# Substitutions at a helical binder's interface with a tautomerase family protein

## The site and the starting design

The target is a tautomerase family protein from Pseudonocardiaceae, and the sequence used may be a single domain of it. The site poses a mixed chemical problem. Prolines, alanines and a methionine (Pro13, Pro15, Met16, Ala18, Ala19, Pro36, Ala95) offer small nonpolar surfaces, but charged residues sit among them: Glu14, Glu22 and Glu94 are acidic, while Arg12, Arg25 and Arg39 are basic. A binder must cover the nonpolar patches without placing the wrong charge, or too much bulk, beside them.

Target sequence: MPFVRITLSTDRPEPMRAAVAEGVRSALVSALGVPPDDRFQIVDAQPASAFHVDRHFLDGDRRDPVVVEITLTRGRTREMKLALYQAVVANLSEAGVRPDDVLILLRETEREDWSLGGGKMQLLDEDLIRKYGWSPAQD

The binder is a 68-residue helical miniprotein.

Starting design: MRQLEASELIRIAREVFREEGFDPDEVENDVLGLAYYQYLKQKSTGQGISEEEFRAKVRAYLARKRAQ

Most of its contacts come from helix 2. Asn29 and Asp30 lie against target Pro13, with Asn29 also touching Met16. Leu34 covers Pro15, Tyr36 covers Glu94 and Ala95, and Tyr37 rests on Ala18, Ala19 and Glu22. Leu40 meets Asn91, Lys41 meets Glu22, Lys43 forms a salt bridge with Glu94, and Ser44 hydrogen-bonds to Arg25 while touching Ser26. Helix 3 adds Tyr61 against Pro15 and Arg64 in a salt bridge with Glu14.

All structures and binding outcomes here are calculated, not measured, and only experiments could confirm them.

Each variant is compared with the parent, the best design so far. An improved variant becomes the next parent; otherwise the parent is kept.

## L34S

The L34S variant's grip on the target is predicted to be far looser than before. In the parent, the binder's Leu34, on helix 2, covers target Pro15. The model finds no reliable placement for the variant, so any contacts of Ser34 remain unknown. A likely reason is that serine is smaller and more polar, and offers proline little nonpolar surface. The starting design stays the parent.

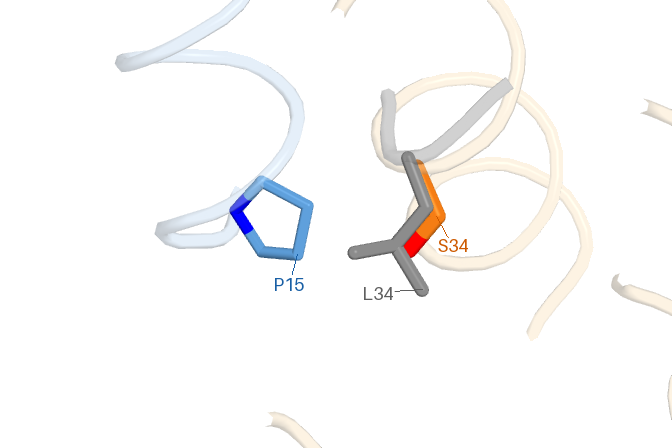
Close-up of L34S laid onto the earlier design's pose, with the old side chain gray, the new one orange and target Pro15 blue. Here and below, any dashes link polar atoms that lie close in one sampled model; the text goes by what most predictions agree on, which may be fewer bonds.

## K41N

The takeaway for K41N is that predicted binding deteriorates. Lys41 sits further along helix 2, where it lies against target Glu22. Asparagine is shorter and uncharged, so the loss probably reflects a missing positive charge beside an acidic residue. The variant's pose is too uncertain to show what Asn41 touches instead. The parent is unchanged.

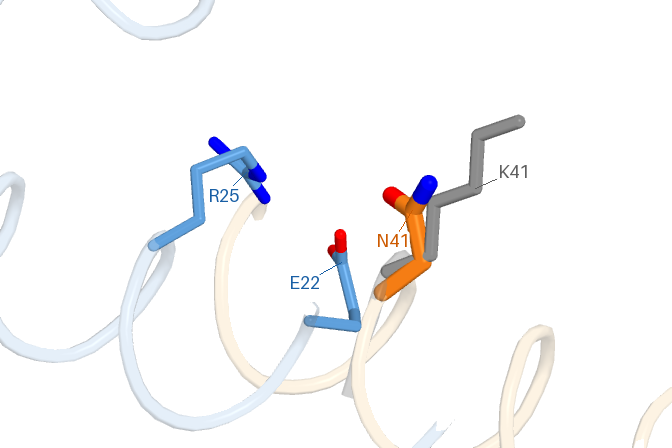
Close-up of K41N, with target Glu22 and Arg25.

## D30E/T45I

Introduced into the parent, D30E/T45I produces a predicted loss in binding to the target. Both positions are on helix 2: the binder's Asp30 rests on target Pro13, while Thr45 only grazes Arg25. Glutamate keeps the negative charge but is longer, and isoleucine replaces a polar side chain with a nonpolar one. With no dependable pose for the pair, the contacts do not show which substitution matters. The starting design is retained.

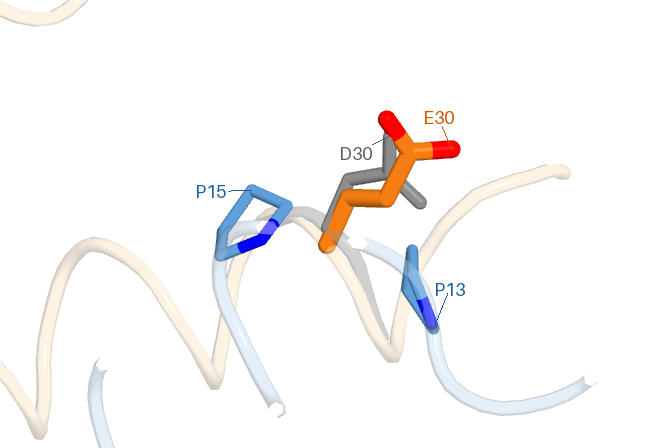
Close-up of D30E laid onto the earlier design's pose, with target Pro13 and Pro15.

## Y37F/S44K

The Y37F/S44K variant is predicted to hold the target much less tightly than before. Tyr37 lies against target Ala18, Ala19 and Glu22; Ser44 hydrogen-bonds to Arg25 and touches Ser26. Phenylalanine preserves the ring but drops the hydroxyl, whereas lysine brings a positive charge towards Arg25. That like charge is a plausible cause, though the two changes are not separated and the variant's own contacts cannot be read. The starting design remains the parent.

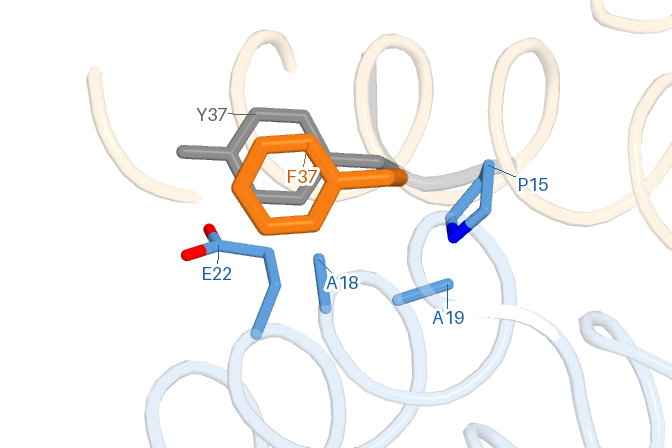
Close-up of Y37F laid onto the earlier design's pose, with target Pro15, Ala18, Ala19 and Glu22.

## Y36F/Q38A

For Y36F/Q38A, the takeaway is that binding is predicted to improve. The binder's Phe36 keeps the contacts of Tyr36 with target Glu94 and Ala95, and position 38 has no steady target contact before or after. Elsewhere, Ser44 gains a hydrogen bond to Glu22, while Lys41 comes close to Arg25 and Arg39, an unfavorable pairing of like charges. The direct contacts therefore do not explain the gain, and the pair must share the credit. This variant becomes the parent.

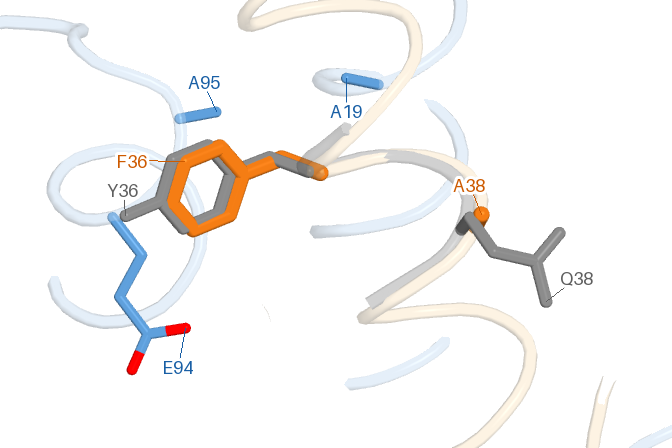
Close-up of Y36F/Q38A, with target Ala19, Glu94 and Ala95.

## F36Q/S44V

Introduced into the new parent, F36Q/S44V produces a further predicted gain in binding. Gln36 still covers target Glu94 and Ala95, reaches Ala19 as well, and hydrogen-bonds to the backbone of Asn91. Val44 gives up the serine's hydrogen bonds to Glu22 and Arg25 but now packs against Ser26 and Pro36. Nearby, the binder's Leu32 gains contact with Ala95, and Leu40 with Glu22. The added polar bond and nonpolar packing may both help, but their shares are unresolved. The double variant is carried forward.

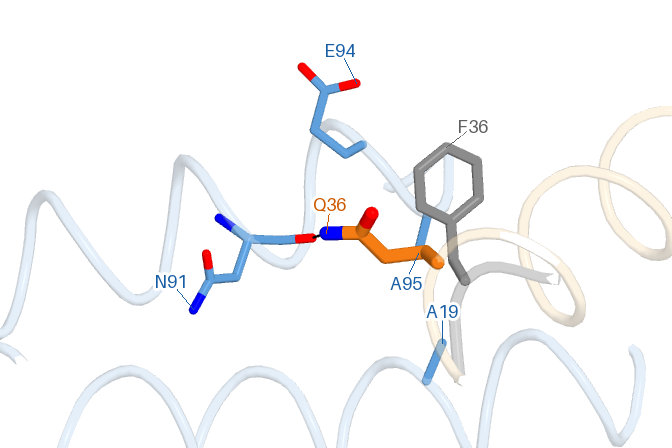
Close-up of F36Q, with target Ala19, Asn91, Glu94 and Ala95.

## L32Q/R64M

The L32Q/R64M variant's grip on the target is expected to be far looser than before. The parent's Leu32, on helix 2, packs against target Ala95, and Arg64, on helix 3, forms a salt bridge with Glu14. Glutamine is more polar than leucine, and methionine cannot replace arginine's charge. Either loss could contribute, but no trustworthy pose shows the new contacts. The parent keeps Leu32 and Arg64.

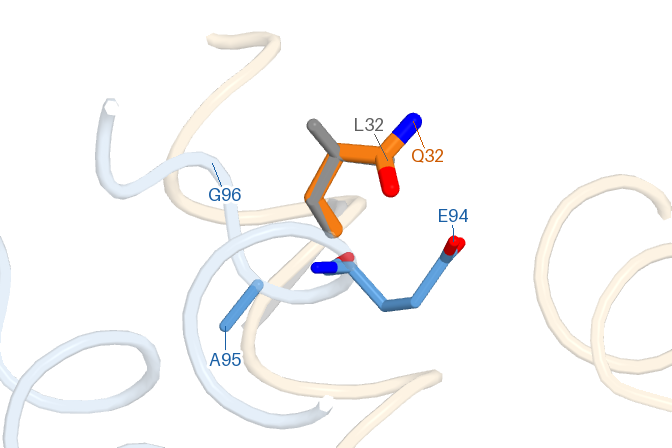
Close-up of L32Q laid onto the earlier design's pose, with target Glu94, Ala95 and Gly96.

## L40E/Y61M

In brief, L40E/Y61M is predicted to weaken binding sharply. The binder's Leu40 lies against target Glu22 and Asn91, while Tyr61, on helix 3, covers Pro15. Glutamate places a negative charge near the acidic Glu22, a probable source of repulsion. Methionine also removes an aromatic ring from Pro15, so the blame cannot be assigned, and the model leaves the variant's interface unsettled. Neither substitution is kept.

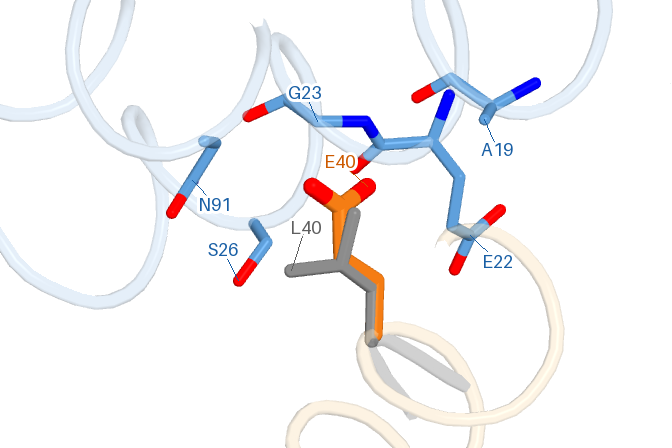
Close-up of L40E laid onto the earlier design's pose, with target Ala19, Glu22, Gly23, Ser26 and Asn91.

## V44I

Introduced into the parent, V44I produces a large predicted loss in binding to the target. Val44 packs against target Ser26 and Pro36 near the end of helix 2. Isoleucine is equally nonpolar but slightly larger, so the likeliest explanation is that the extra bulk does not fit. This is tentative, because the variant's position on the target is not well defined. Val44 stays.

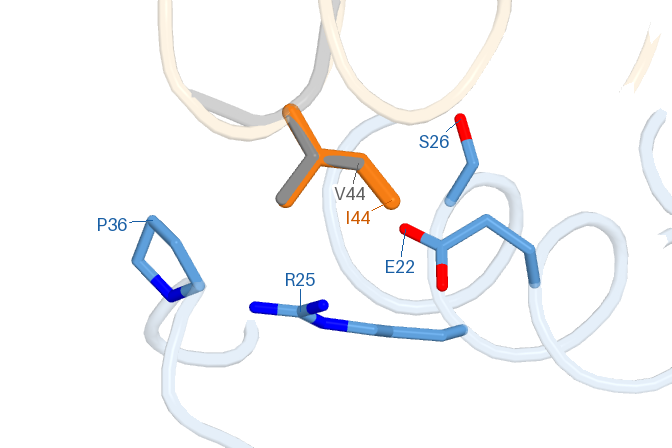
Close-up of V44I laid onto the earlier design's pose, with target Glu22, Arg25, Ser26 and Pro36.

## D30I/L32K

The D30I/L32K variant is predicted to bind far more loosely than the parent. It changes two helix 2 residues: Asp30, which rests on target Pro13, and Leu32, which packs against Ala95. Lysine puts a charge where leucine offers nonpolar surface, which may be costly. The effect of Ile30 is less clear, since a nonpolar side chain could in principle suit proline. Without a firm pose, the pair cannot be untangled, and the parent stands.

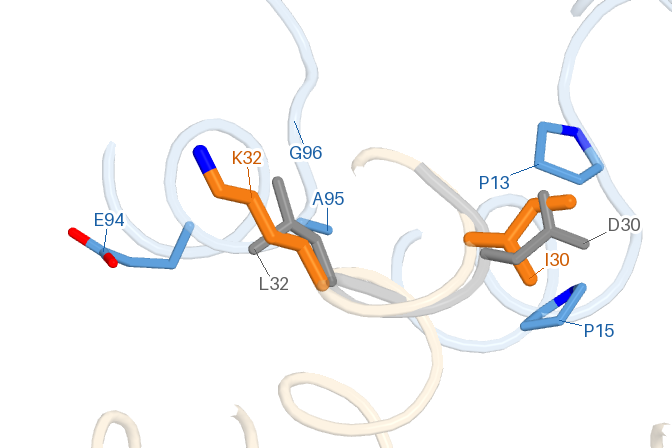
Close-up of D30I/L32K laid onto the earlier design's pose, with target Pro13, Pro15, Glu94, Ala95 and Gly96.

## L32E/Q36R

The takeaway for L32E/Q36R is a large predicted deterioration in binding. Leu32 packs against target Ala95, and Gln36 touches Ala19, Glu94 and Ala95 while hydrogen-bonding to the backbone of Asn91. The variant exchanges a nonpolar side chain for an acidic one and a neutral side chain for a longer, basic one. Replacing leucine's nonpolar surface with charge is a plausible cost, but arginine's part is unresolved, as are the new contacts. The parent is unaltered.

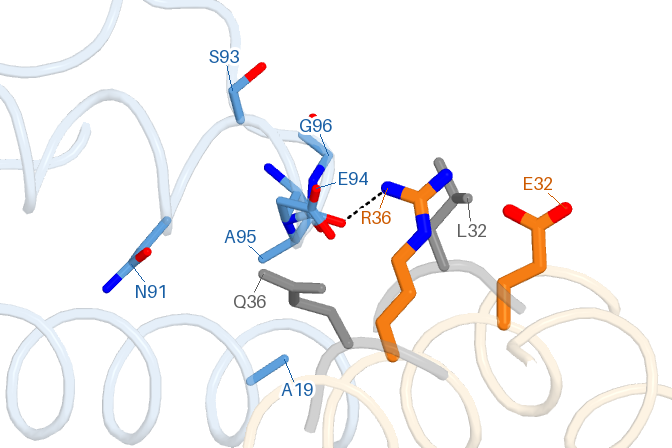
Close-up of L32E/Q36R, with target Ala19, Asn91, Ser93, Glu94, Ala95 and Gly96.

## D30L/L40P

Introduced into the parent, D30L/L40P produces a severe predicted loss in binding. Asp30 sits against target Pro13, and Leu40 against Glu22 and Asn91. Proline is poorly tolerated within a helix, so Pro40 probably disturbs helix 2 itself, beyond any change in contacts. The effect of Leu30 cannot be isolated, and the predicted complex is too uncertain to interpret further. Both original residues remain.

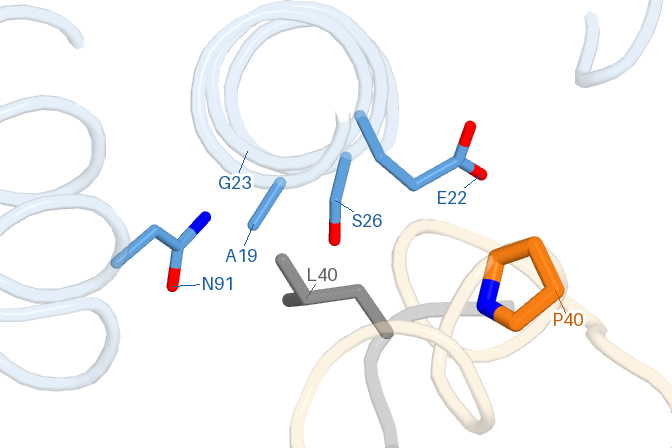
Close-up of L40P laid onto the earlier design's pose, with target Ala19, Glu22, Gly23, Ser26 and Asn91.

## D30F/G33I

The D30F/G33I variant's hold on the target is predicted to be much looser than before. Asp30 again lies on target Pro13, while Gly33 passes lightly by Pro15, Met16, Ala19 and Ala95. Both replacements are much larger, and crowding is the simplest inference, particularly where glycine has no side chain at all. Their separate effects are unknown, and the modelled pose is unreliable. The parent keeps Asp30 and Gly33.

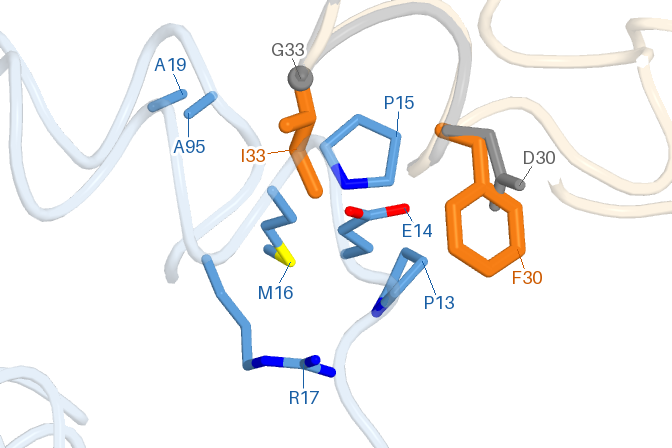
Close-up of D30F/G33I laid onto the earlier design's pose, with target Pro13, Glu14, Pro15, Met16, Arg17, Ala19 and Ala95.

## Y61E

For Y61E, the takeaway is that predicted binding deteriorates greatly. Tyr61 is the helix 3 residue that covers target Pro15. Glutamate replaces its aromatic ring with a negatively charged chain, and losing that nonpolar contact probably accounts for much of the penalty. Where Glu61 would settle is not predicted with confidence. Tyr61 is retained.

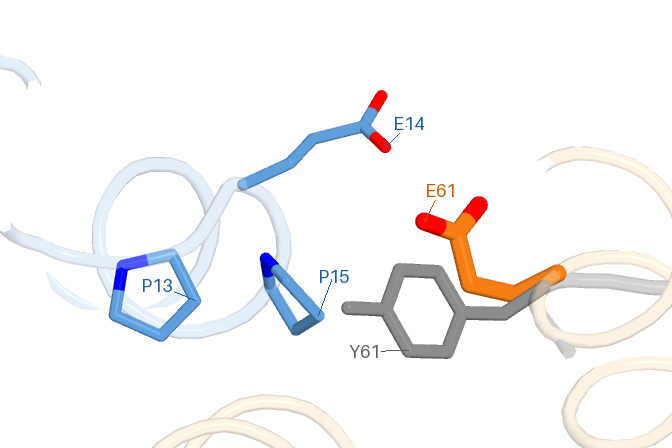
Close-up of Y61E laid onto the earlier design's pose, with target Pro13, Glu14 and Pro15.

## L40Y/V44I

Introduced into the parent, L40Y/V44I produces a large predicted loss in binding to the target. Leu40 touches target Glu22 and Asn91, and Val44 packs on Ser26 and Pro36. Because V44I alone is already predicted to be highly damaging, Ile44 may account for much of this result. Tyrosine is bulkier than leucine, but its own effect remains open, as the variant yields no clear interface. The parent does not change.

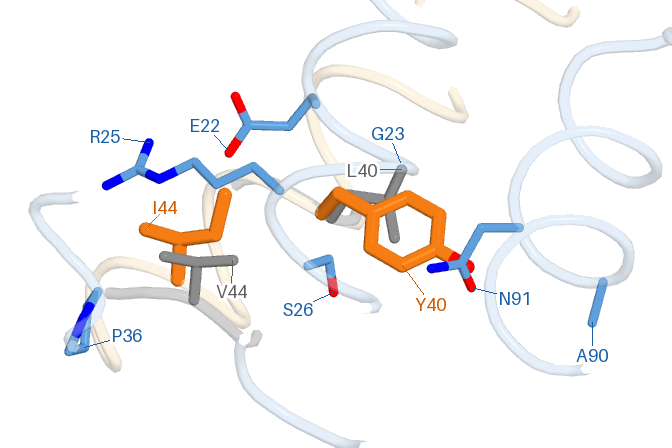
Close-up of L40Y/V44I laid onto the earlier design's pose, with target Glu22, Gly23, Arg25, Ser26, Pro36, Ala90 and Asn91.

## L32V/V44T

The L32V/V44T variant's grip on the target is predicted to be looser than before. Here the new contacts are visible: the binder's Val32 still packs against target Ala95, while Thr44 hydrogen-bonds to Arg25 and keeps Ser26 but loses Pro36. The more polar threonine may not repay that lost nonpolar contact, although the smaller Val32 could also contribute. The parent retains Leu32 and Val44.

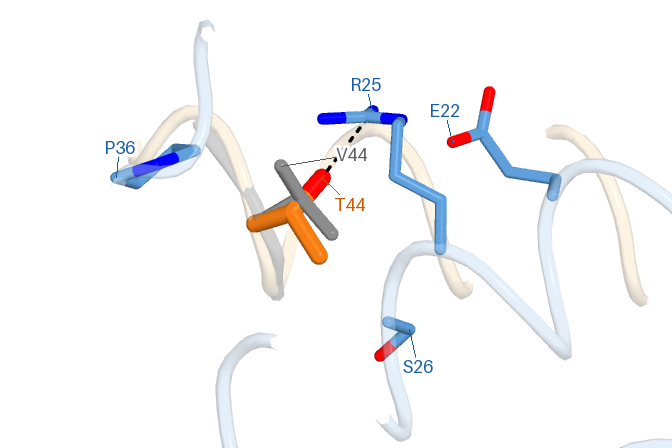
Close-up of V44T, with target Glu22, Arg25, Ser26 and Pro36.

## N29R

The takeaway for N29R is that predicted binding improves. At the start of the helix 2 contact surface, Asn29 touches target Pro13 and Met16. Arg29 keeps both contacts and adds a hydrogen bond to the backbone of Asp11. Its longer, polar side chain probably helps by extending the interface without giving anything up. As a single substitution, it earns the credit alone, and the variant becomes the parent.

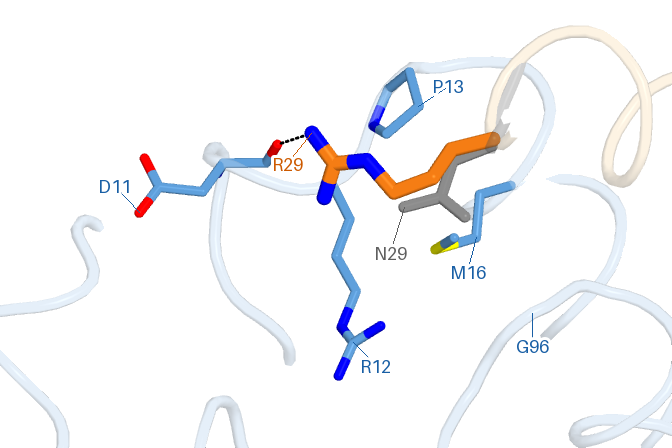
Close-up of N29R, with target Asp11, Arg12, Pro13, Met16 and Gly96.

## Q47K

Introduced into the parent, Q47K produces essentially no predicted change in binding to the target. Position 47 lies in the loop after helix 2 and has no steady target contact with either side chain. The added positive charge therefore seems too remote to matter much. Gln47 is kept.

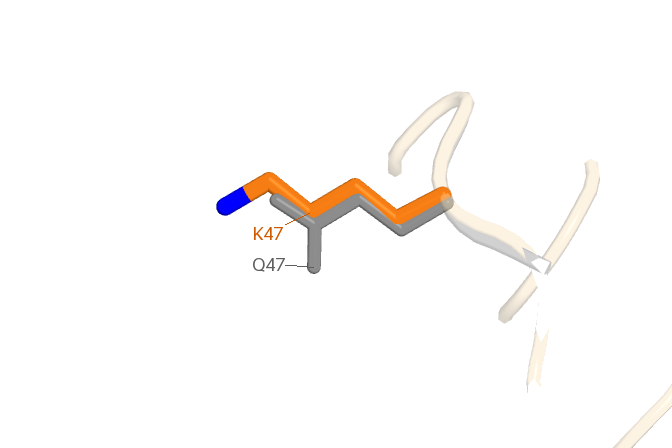
Close-up of Q47K, with no target residue close enough to be drawn.

## The final design

The best design combines N29R, Y36Q, Q38A and S44V, and its predicted binding is far better than that of the starting design.

Final design: MRQLEASELIRIAREVFREEGFDPDEVERDVLGLAQYAYLKQKVTGQGISEEEFRAKVRAYLARKRAQ

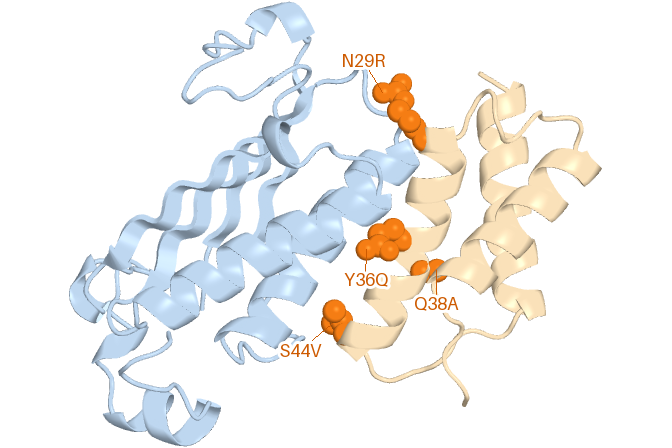
The whole final complex, with the target pale blue, the binder pale orange, and the side chains that differ from the start as orange spheres.

## What this target wants from a binder

The predictions favor a helix that lays compact nonpolar side chains over the target's prolines and alanines, with polar groups at selected points. Leu34 and Tyr61, both facing Pro15, have the clearest support, since replacing either one alone with a polar or charged residue is costly. Leu32 against Ala95 and Leu40 against Glu22 and Asn91 also look worth keeping, though their replacements were tried only in pairs.

Position 44 appears to favor a nonpolar side chain of valine's size: isoleucine alone fares far worse, while the evidence against lysine and threonine comes from pairs. At position 36, glutamine joins nonpolar contact to a backbone hydrogen bond, but its gain is shared with Val44. Arg29 has cleaner support, as does Lys41 over asparagine, despite its closeness to Arg25 and Arg39.

Asp30, Gly33, Tyr37 and Arg64 are best treated as residues to keep provisionally, because no variant tests them alone. The predictions advise against added bulk at position 44, charge in place of the nonpolar residues facing Pro15, and, more tentatively, proline within helix 2 or acidic side chains near Glu22. Position 47 offers little leverage either way.